The binder, an antibody Fv, covers a mostly helical surface of L-rhamnose mutarotase from Streptomycetaceae, along with a neighbouring loop. Hydrophobic patches on this surface lie beside acidic side chains.

Target sequence: MRVALHTKVRADRVAEYEAAHREVPEELTAAIRAAGVTEWTIWRSGTDLFHLLDVADYPAMIAELEKLPVNTAWQARMAGLLDVAHDYSADGADASLPVVWEL

Starting design: VH: EVQLVESGAEVKKPGSSVKVSCKASGGRSSNGAISWVRQAPGQGLEWMGRINRISGTTRYAQKFQGRVTITADESTSTAYMELSSLRSEDTAVYYCARGLGPLLINVLIYWGQGTTVTVSS VL: QSALTQPASVSGSLGQSVTISCTGTSSDVGGFNAISWYQQHPGKAPNLMIYDTNPLSGVSNRFSGSKSGNTASLTISGLQAEDEADYYCSSGASDNYLVFGGGTKLTVL

Folding the sequences together gives this model.
Amino acid sequence: MRVALHTKVRADRVAEYEAAHREVPEELTAAIRAAGVTEWTIWRSGTDLFHLLDVADYPAMIAELEKLPVNTAWQARMAGLLDVAHDYSADGADASLPVVWEL
Amino acid sequence: EVQLVESGAEVKKPGSSVKVSCKASGGRSSNGAISWVRQAPGQGLEWMGRINRISGTTRYAQKFQGRVTITADESTSTAYMELSSLRSEDTAVYYCARGLGPLLINVLIYWGQGTTVTVSS
Amino acid sequence: QSALTQPASVSGSLGQSVTISCTGTSSDVGGFNAISWYQQHPGKAPNLMIYDTNPLSGVSNRFSGSKSGNTASLTISGLQAEDEADYYCSSGASDNYLVFGGGTKLTVL
Repeated sequence: MRVALHTKVRADRVAEYEAAHREVPEELTAAIRAAGVTEWTIWRSGTDLFHLLDVADYPAMIAELEKLPVNTAWQARMAGLLDVAHDYSADGADASLPVVWEL
Repeated sequence: EVQLVESGAEVKKPGSSVKVSCKASGGRSSNGAISWVRQAPGQGLEWMGRINRISGTTRYAQKFQGRVTITADESTSTAYMELSSLRSEDTAVYYCARGLGPLLINVLIYWGQGTTVTVSS
Repeated sequence: QSALTQPASVSGSLGQSVTISCTGTSSDVGGFNAISWYQQHPGKAPNLMIYDTNPLSGVSNRFSGSKSGNTASLTISGLQAEDEADYYCSSGASDNYLVFGGGTKLTVL
């Protein structure tokens, strides 16, 4: 299944956000793959971040990752870089983006 | 802006049960994890458990295992905590609180106003 | 279930700095484990101030977190009267349980 998410990076943290993603911990990427994710891409336009995941079962992915200390540490680091007020809005990462059209 | 609004104060007899509700208002989403935290008079914070509404998982603190049930109703954006076999030491303020995202569920960013539950004979 | 140890109380004078400690096991505090800090004024719900080492957006930069070994610390600089409150650390790393410290009452002299 495909899951699309919208998050926002803080305007003064864009470079730091991008630098962090050049060195994602191997333990985390291995766990993401083990949780059934085959693709995960993040695009940036200004402060807007758009995620597309191809994952077998998104609820199961969340259940698997939520218990891992490496994920908790990574998410805490990201929360310092992201506009968390937006990310918990109706337009943020709390809900996947609705599909409008598919070919 | 997200607000968590809890149900009103309760007075209960020992041996009964209480069910406290926690509804998201002011927008929106409540797809993240909801934790329940209580605080007895003059005491510290005590985590009771959590539901992650995206994964469907629940987790209960060992002290409350067997007495607490945490549920959610997606259609009303409401989470519930039910505590059974009430004792006088269960007298406390009961807070609901929301995690900082679907994968950072133990950092509690939004809190309800608290529900006072009094257990007396 | 793990315990996080905080001092019962700390005090400091207006304009000074104080540090509140939070000590636990390596599985609760060490390594990648993020420690959160909450402020609670009387009669109010707790308020998240810090996750790991960073204040939340909108929290004064007078508040900072640090970690060394199995001890996390909250430092409040330039103490103000409104900083007088109870402070709790928390960890959720060990077995995906959330645990709070016993709380620290800060008195501003």

Every structure and effect on binding here is a computed prediction, not a measurement. Numbering is sequential along each chain. Binder residues are marked heavy or light, and unmarked residues belong to the target. Each design is compared with the template, the best design so far.

## Design 1

Q: Heavy N52 hydrogen-bonds to target E66, and heavy L103 rests against I62, L65, E66 and Q75. Does the variant with heavy N52S and heavy L103Q gain or lose predicted affinity?

A: It loses predicted affinity. No reliable pose emerges, so contacts cannot explain the loss.

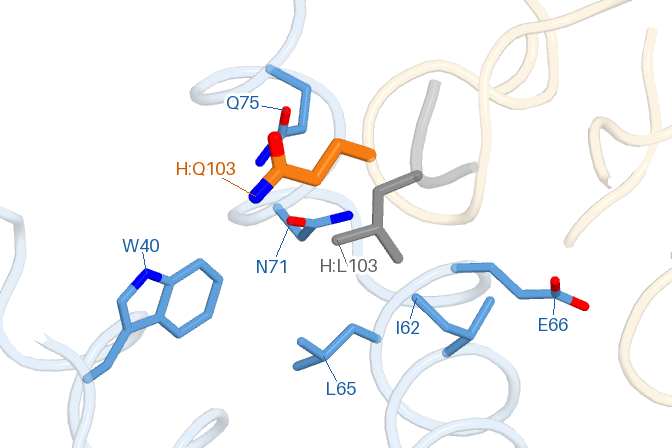
Heavy L103Q overlaid on the template's pose near I62, L65 and Q75, with the old side chain gray, the new one orange and target residues blue. Here and below, any dashes link polar atoms that lie close in one sampled model; a bond that most other predictions lack is treated as absent in the text.

## Design 2

Q: Heavy I105 lies against E66, and light A34 grazes A76. Do heavy I105W and light A34F cost us any binding?

A: No, predicted binding improves, and this becomes the template. The tryptophan hydrogen-bonds to the E66 backbone, the phenylalanine covers T72 and A76, and heavy R50 gains a salt bridge to E66. Either larger side chain may help by filling spare room.

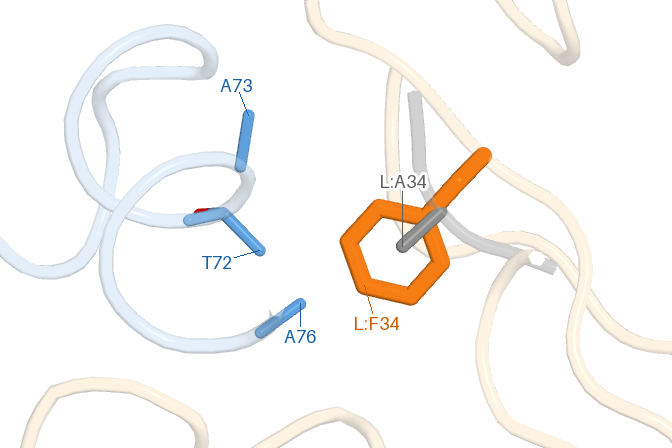
Light A34F beside T72, A73 and A76.

## Design 3

Q: Heavy N52 bonds to E66. Heavy G101 only brushes Y88, as heavy P102 does I62, E66 and D94, and light N54 does A76. Weaker or stronger: the binder with heavy N52P, heavy G101S, heavy P102Y and light N54H?

A: Much weaker in prediction, with no dependable pose. Changing glycine and proline positions may distort the loops.

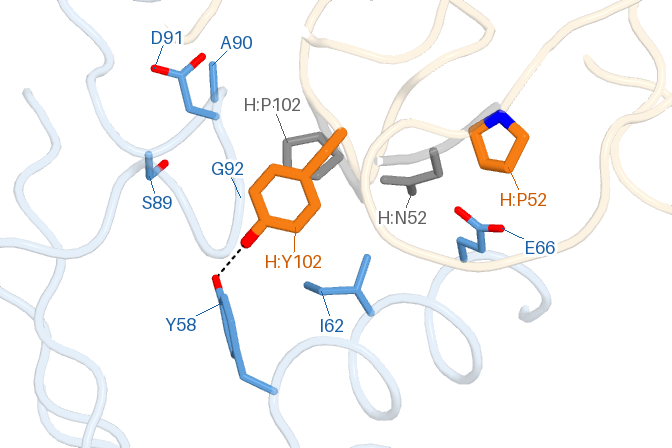
Heavy P102Y and heavy N52P near Y58, I62 and E66.

## Design 4

Q: Heavy L104 contacts Q75 and A76, and light F32 contacts P69, V70 and A73. Could you say whether heavy L104I with light F32R improves or spoils binding?

A: The pair spoils predicted binding. Isoleucine keeps the same partners, while arginine forms a salt bridge with E27 but leaves P69. The new charge may not repay the lost ring packing.

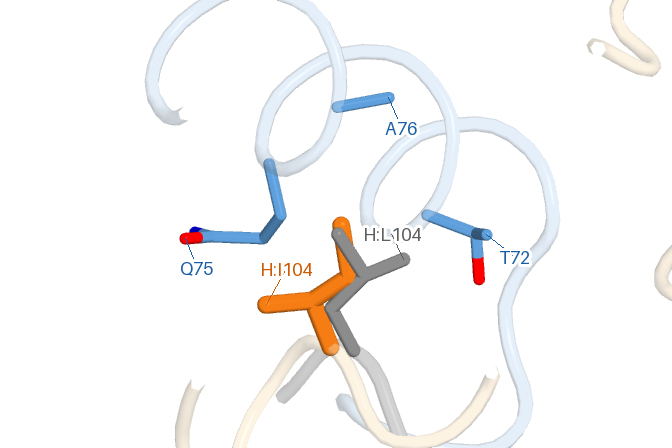
Heavy L104I beside T72, Q75 and A76.

## Design 5

Q: Heavy S55 touches I62 and A63 and hydrogen-bonds to E66, while heavy N106 skims T72. Does the variant with heavy S55V and heavy N106Q outperform the template?

A: No, it is predicted to underperform. Valine adds contact with P59 and glutamine stays marginal, but heavy positions 55 and 57 both lose their bonds to E66, a likely cause.

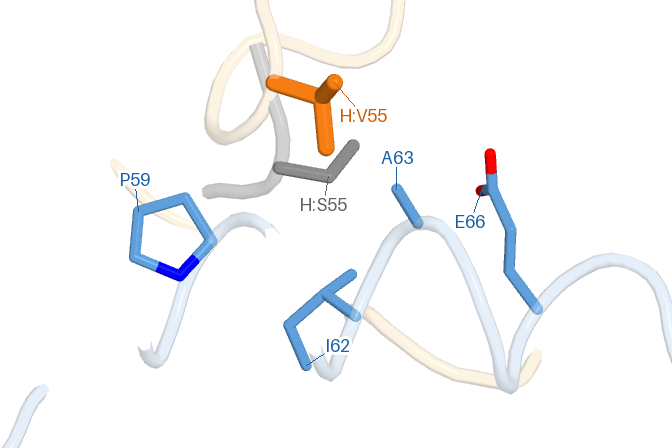
Heavy S55V among P59, I62, A63 and E66.

## Design 6

Q: Heavy R50 pairs with E66, and heavy L104 sits on Q75 and A76. Tell me whether the variant with heavy R50K and heavy L104W gains or loses affinity.

A: It loses modelled affinity. Lysine keeps the salt bridge, and tryptophan bonds to Q75 and reaches A79 and L82. The bulk may shift the binder, since heavy R28 and heavy S29 lose contacts.

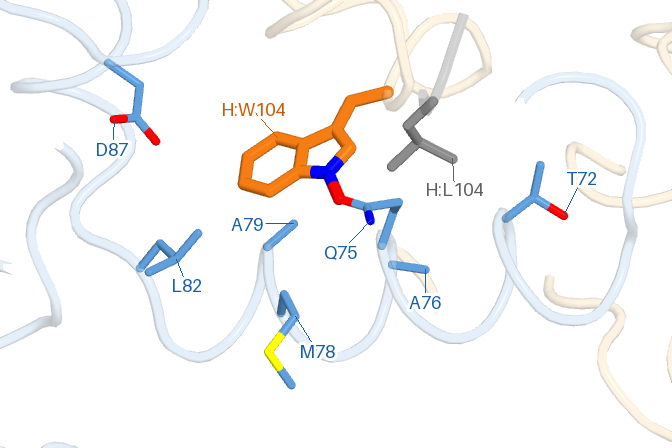
Heavy L104W near Q75, A79 and L82.

## Design 7

Q: Heavy R53 has no stable contact, heavy I54 touches Y58 and I62, heavy L100 meets A79, V84 and Y88, and light F32 covers P69, V70 and A73. Is there a cost to heavy R53L, heavy I54V, heavy L100Y and light F32Y?

A: No, computed binding improves, and all four enter the template. The mutated heavy positions keep their contacts, while light Y32 retains the ring packing and adds a hydrogen bond to E27. That bond plausibly helps, though no mutation is tested alone.

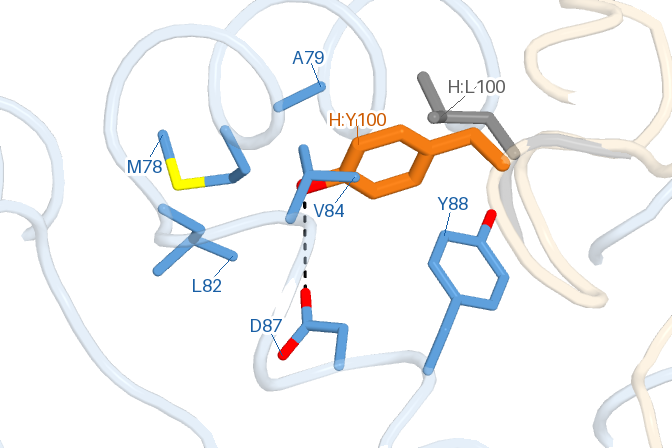
Heavy L100Y beside A79, V84 and Y88.

## Design 8

Q: Heavy N52 and heavy S55 bond to E66, heavy Y100 meets A79, V84 and Y88, and light F34 covers T72, A73 and A76. Weaker or stronger: heavy N52R, heavy S55F, heavy Y100M and light F34H together?

A: Predicted binding is much weaker. Methionine and histidine keep the old partners, and arginine pairs with E66. However, heavy positions 55 and 57 lose their E66 bonds and heavy V54 leaves Y58 and I62, suggesting a crowded loop.

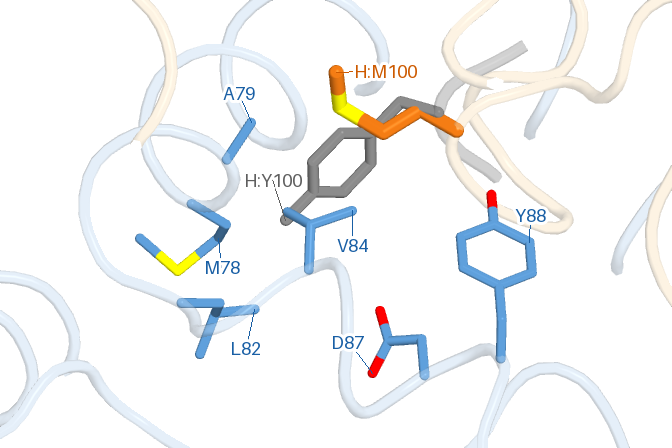
Heavy Y100M beside A79, V84 and Y88.

## Design 9

Q: Heavy G26 has no lasting contact, heavy V54 touches Y58 and I62, heavy L103 nestles among I62, L65, E66, N71 and Q75, and light Y32 bonds to E27. Would heavy G26F, heavy V54D, heavy L103H and light Y32H improve or spoil binding?

A: They spoil predicted binding badly, leaving no trustworthy pose. Polar groups may suit the hydrophobic patch around I62 poorly.

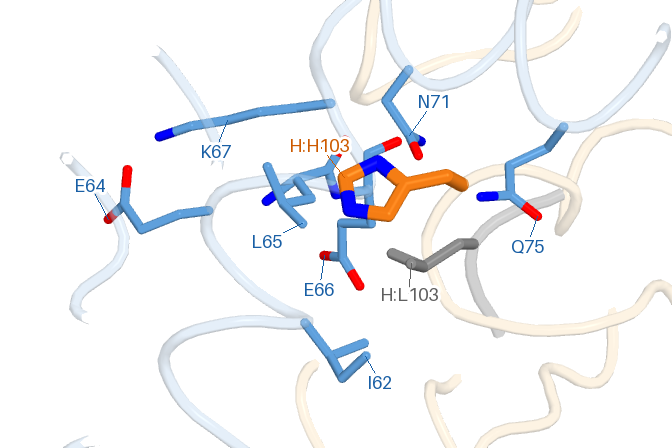
Heavy L103H overlaid on the template's pose near I62, L65 and N71.

## Design 10

Q: Heavy R28 bonds to the A90 and G92 backbones, heavy S55 bonds to E66, heavy R98 meets Y88 and D94, and heavy L103 lies against I62 and L65. Do heavy R28H, heavy S55T, heavy R98A and heavy L103H together outperform the template?

A: No, modelled binding falls far short. The pose is uncertain, but removing the leucine or the salt bridge to D94 could contribute.

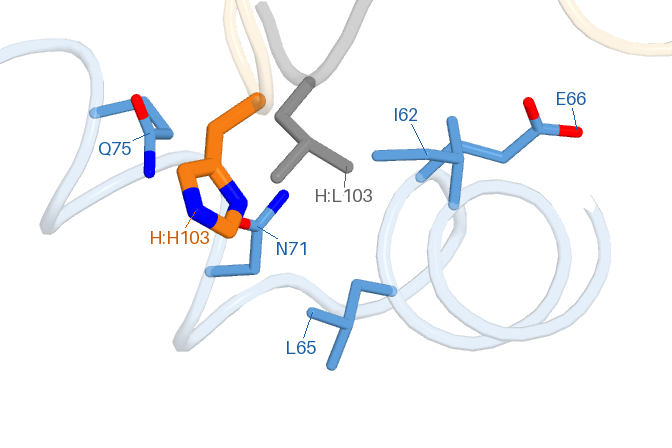
Heavy L103H placed on the template's pose beside L65, E66 and Q75.

## Design 11

Q: Besides packing, heavy L103 bonds to N71 through its backbone, and heavy N106 grazes T72. Do heavy L103F and heavy N106F gain or lose affinity?

A: They lose predicted affinity. Heavy F103 keeps its neighbours but not the N71 bond, and heavy F106 finds no stable partner. Heavy S55 and heavy W105 lose their E66 bonds, perhaps displaced by the added bulk.

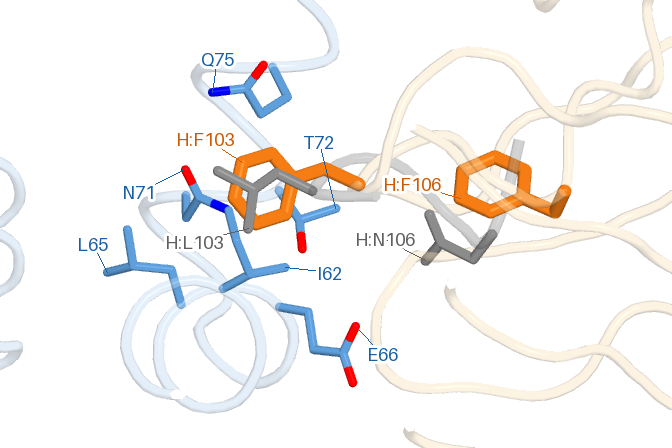
Heavy L103F and heavy N106F near E66, N71 and T72.

## Design 12

Q: Heavy L103 bonds to N71, and light N96 touches K67. Do heavy L103F and light N96T cost us anything?

A: Yes, predicted binding drops. Threonine leaves K67, and the bonds to N71 and the E66 backbone again disappear, suggesting that phenylalanine fits less well than leucine.

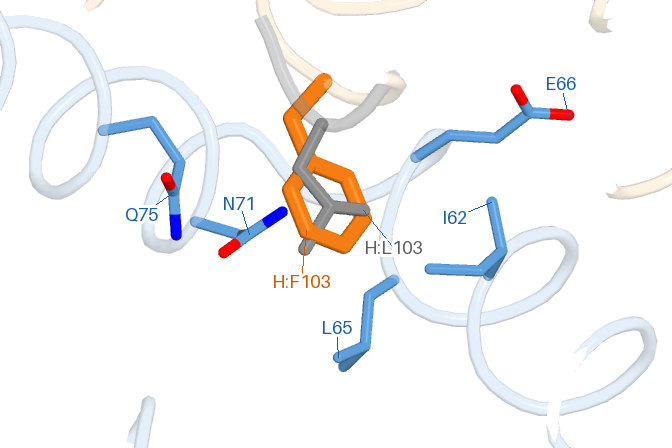
Heavy L103F among I62, L65, N71 and Q75.

## Design 13

Q: Heavy R28 contacts A90 and G92, heavy R50 pairs with E66, heavy L104 touches Q75 and A76, and light N33 brushes P69. Weaker or stronger: heavy R28Y, heavy R50F, heavy L104R and light N33Y together?

A: Far weaker, as computed. Heavy R104 bonds to Q75 and light Y33 rests on P69, but heavy Y28 disengages and heavy F50 cannot form the salt bridge. Those losses probably outweigh the gains.

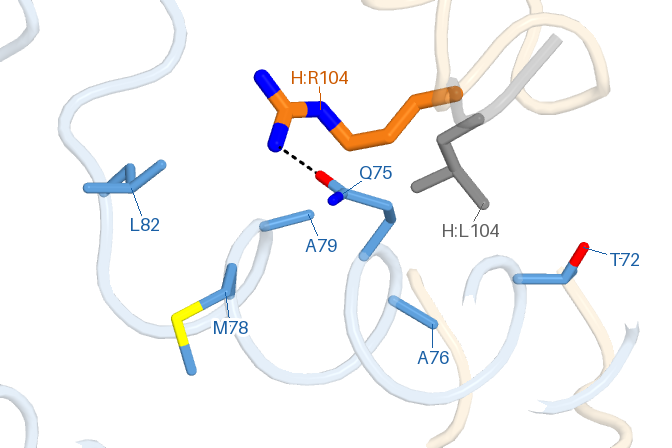
Heavy L104R near Q75, A76 and A79.

## Design 14

Q: Heavy I109 touches V84 and Y88, while light P55 has no regular partner. Could you tell me whether heavy I109P with light P55R improves or spoils binding?

A: The pair improves predicted binding and joins the template. Neither new residue holds the target, although light N54 gains a bond to the A76 backbone. The contacts explain little, and the effect may be indirect.

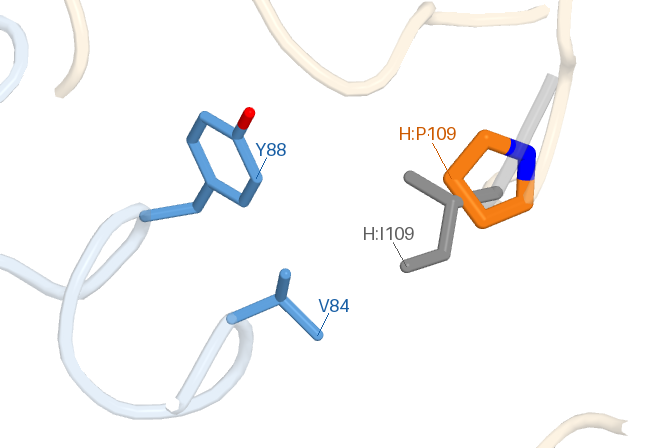
Heavy I109P with V84 and Y88.

## Design 15

Q: Heavy L103 bonds to N71, heavy W105 to the E66 backbone and light Y51 to the A79 backbone, while heavy Y110 skims Y88. Does the variant with heavy L103Y, heavy W105N, heavy Y110K and light Y51F outperform the template?

A: No, it is predicted to underperform greatly. Heavy Y103 reaches M61 but leaves N71, heavy N105 bonds to E66, and heavy K110 touches Y88. Light F51 lacks the hydroxyl for the A79 bond and heavy R50 loses its salt bridge, so several losses may add up.

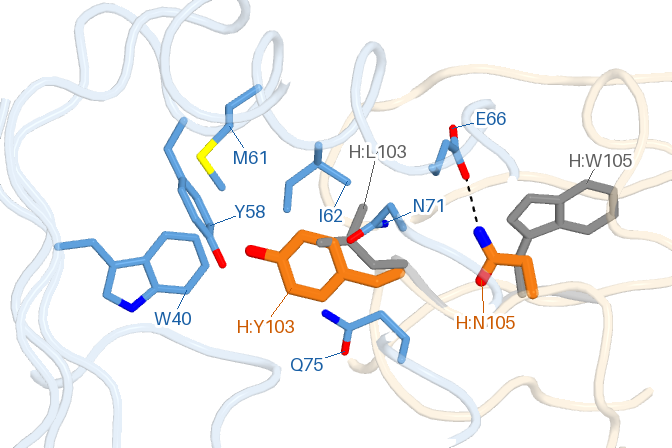
Heavy L103Y and heavy W105N near M61, E66 and N71.

## Design 16

Q: Heavy L103 contacts I62, L65, E66, N71 and Q75, while light D95 has no settled contact. Tell me whether heavy L103F with light D95A gains or loses affinity.

A: It loses a great deal of predicted affinity. Alanine only brushes E66 and T72, and phenylalanine gives up E66 and the N71 bond, again suggesting a poor fit.

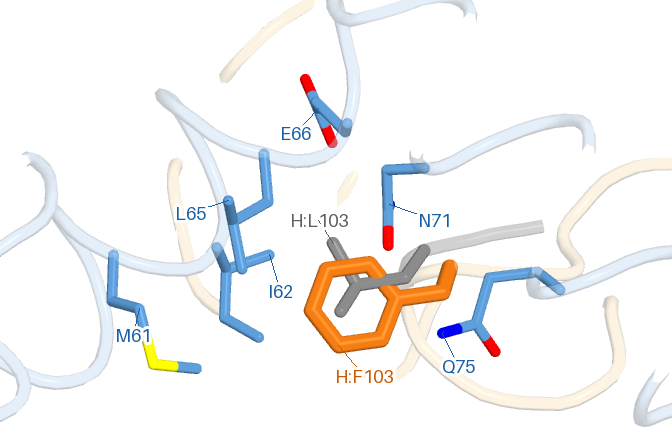
Heavy L103F beside I62, L65 and N71.

## Design 17

Q: Heavy Y100 lies on V84 and Y88, its backbone bonding to the latter, and light N96 touches K67. Do heavy Y100L and light N96T cost any binding?

A: Yes, modelled binding falls. Leucine keeps the packing without the bond, and threonine loses K67. Either could matter, though leucine makes that bond in earlier templates.

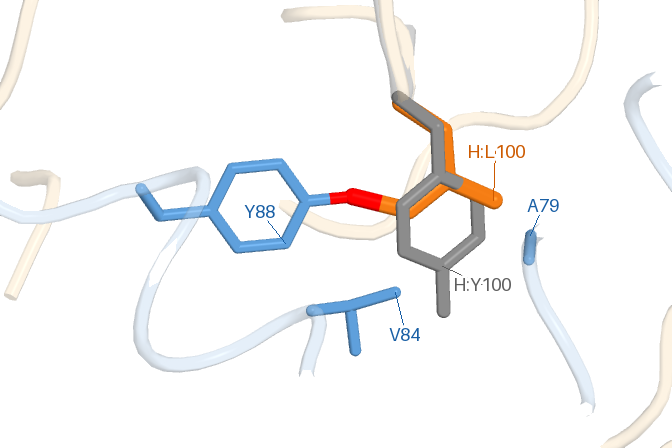
Heavy Y100L beside A79, V84 and Y88.

## Design 18

Q: Heavy N106 grazes T72, and light D95 has no steady partner. Weaker or stronger: the binder with heavy N106F and light D95A?

A: Much weaker in prediction. Phenylalanine settles on T72 and alanine skims E66 and T72, but heavy L103 loses N71. Both designs containing light D95A fall sharply, so the aspartate may support loop shape.

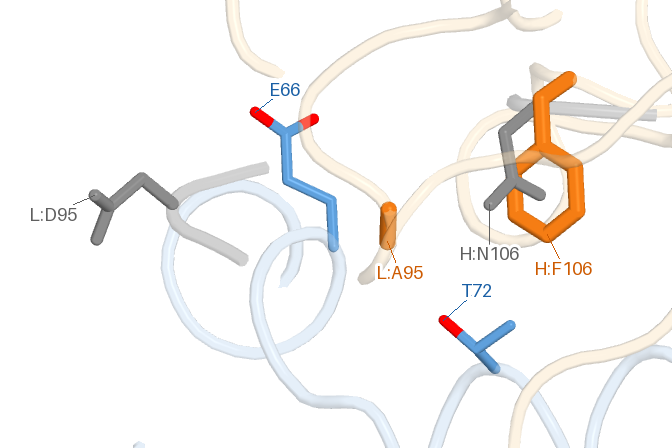
Heavy N106F and light D95A near E66 and T72.

## What the target asks for

Design 14 is the best overall, with far better predicted binding than the start. It carries heavy R53L, I54V, L100Y, I105W and I109P, and light F32Y, A34F and P55R.

Final design: VH: EVQLVESGAEVKKPGSSVKVSCKASGGRSSNGAISWVRQAPGQGLEWMGRINLVSGTTRYAQKFQGRVTITADESTSTAYMELSSLRSEDTAVYYCARGYGPLLWNVLPYWGQGTTVTVSS VL: QSALTQPASVSGSLGQSVTISCTGTSSDVGGYNFISWYQQHPGKAPNLMIYDTNRLSGVSNRFSGSKSGNTASLTISGLQAEDEADYYCSSGASDNYLVFGGGTKLTVL

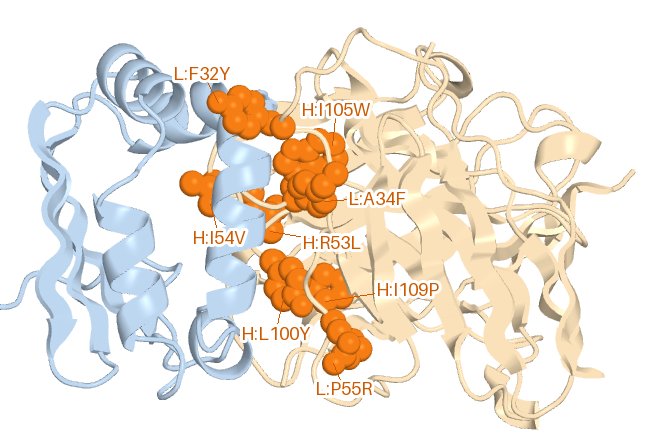
The final complex, with the target pale blue, the binder pale orange and side chains changed from the start as orange spheres.

Because the mutations come in groups, preferences at single positions are inferences. The predictions favor surrounding target E66 with a positive charge at heavy R50, small hydrogen-bonding side chains at heavy N52, S55 and T57, and a partner for its backbone in heavy W105. Nearby, they favor aliphatic packing: heavy V54 on Y58 and I62, heavy L103 among I62, L65 and N71, and heavy L104 on Q75 and A76.

They also favor aromatic rings across the rest of the site: heavy Y100 on V84 and Y88, light F34 on T72 and A76, and light Y32 and light Y51, which bond to E27 and the A79 backbone respectively. They disfavor rings or polar groups at heavy 103, bulky or nonpolar replacements for the side chains bonded to E66, and replacing heavy N106, light D95 or light N96.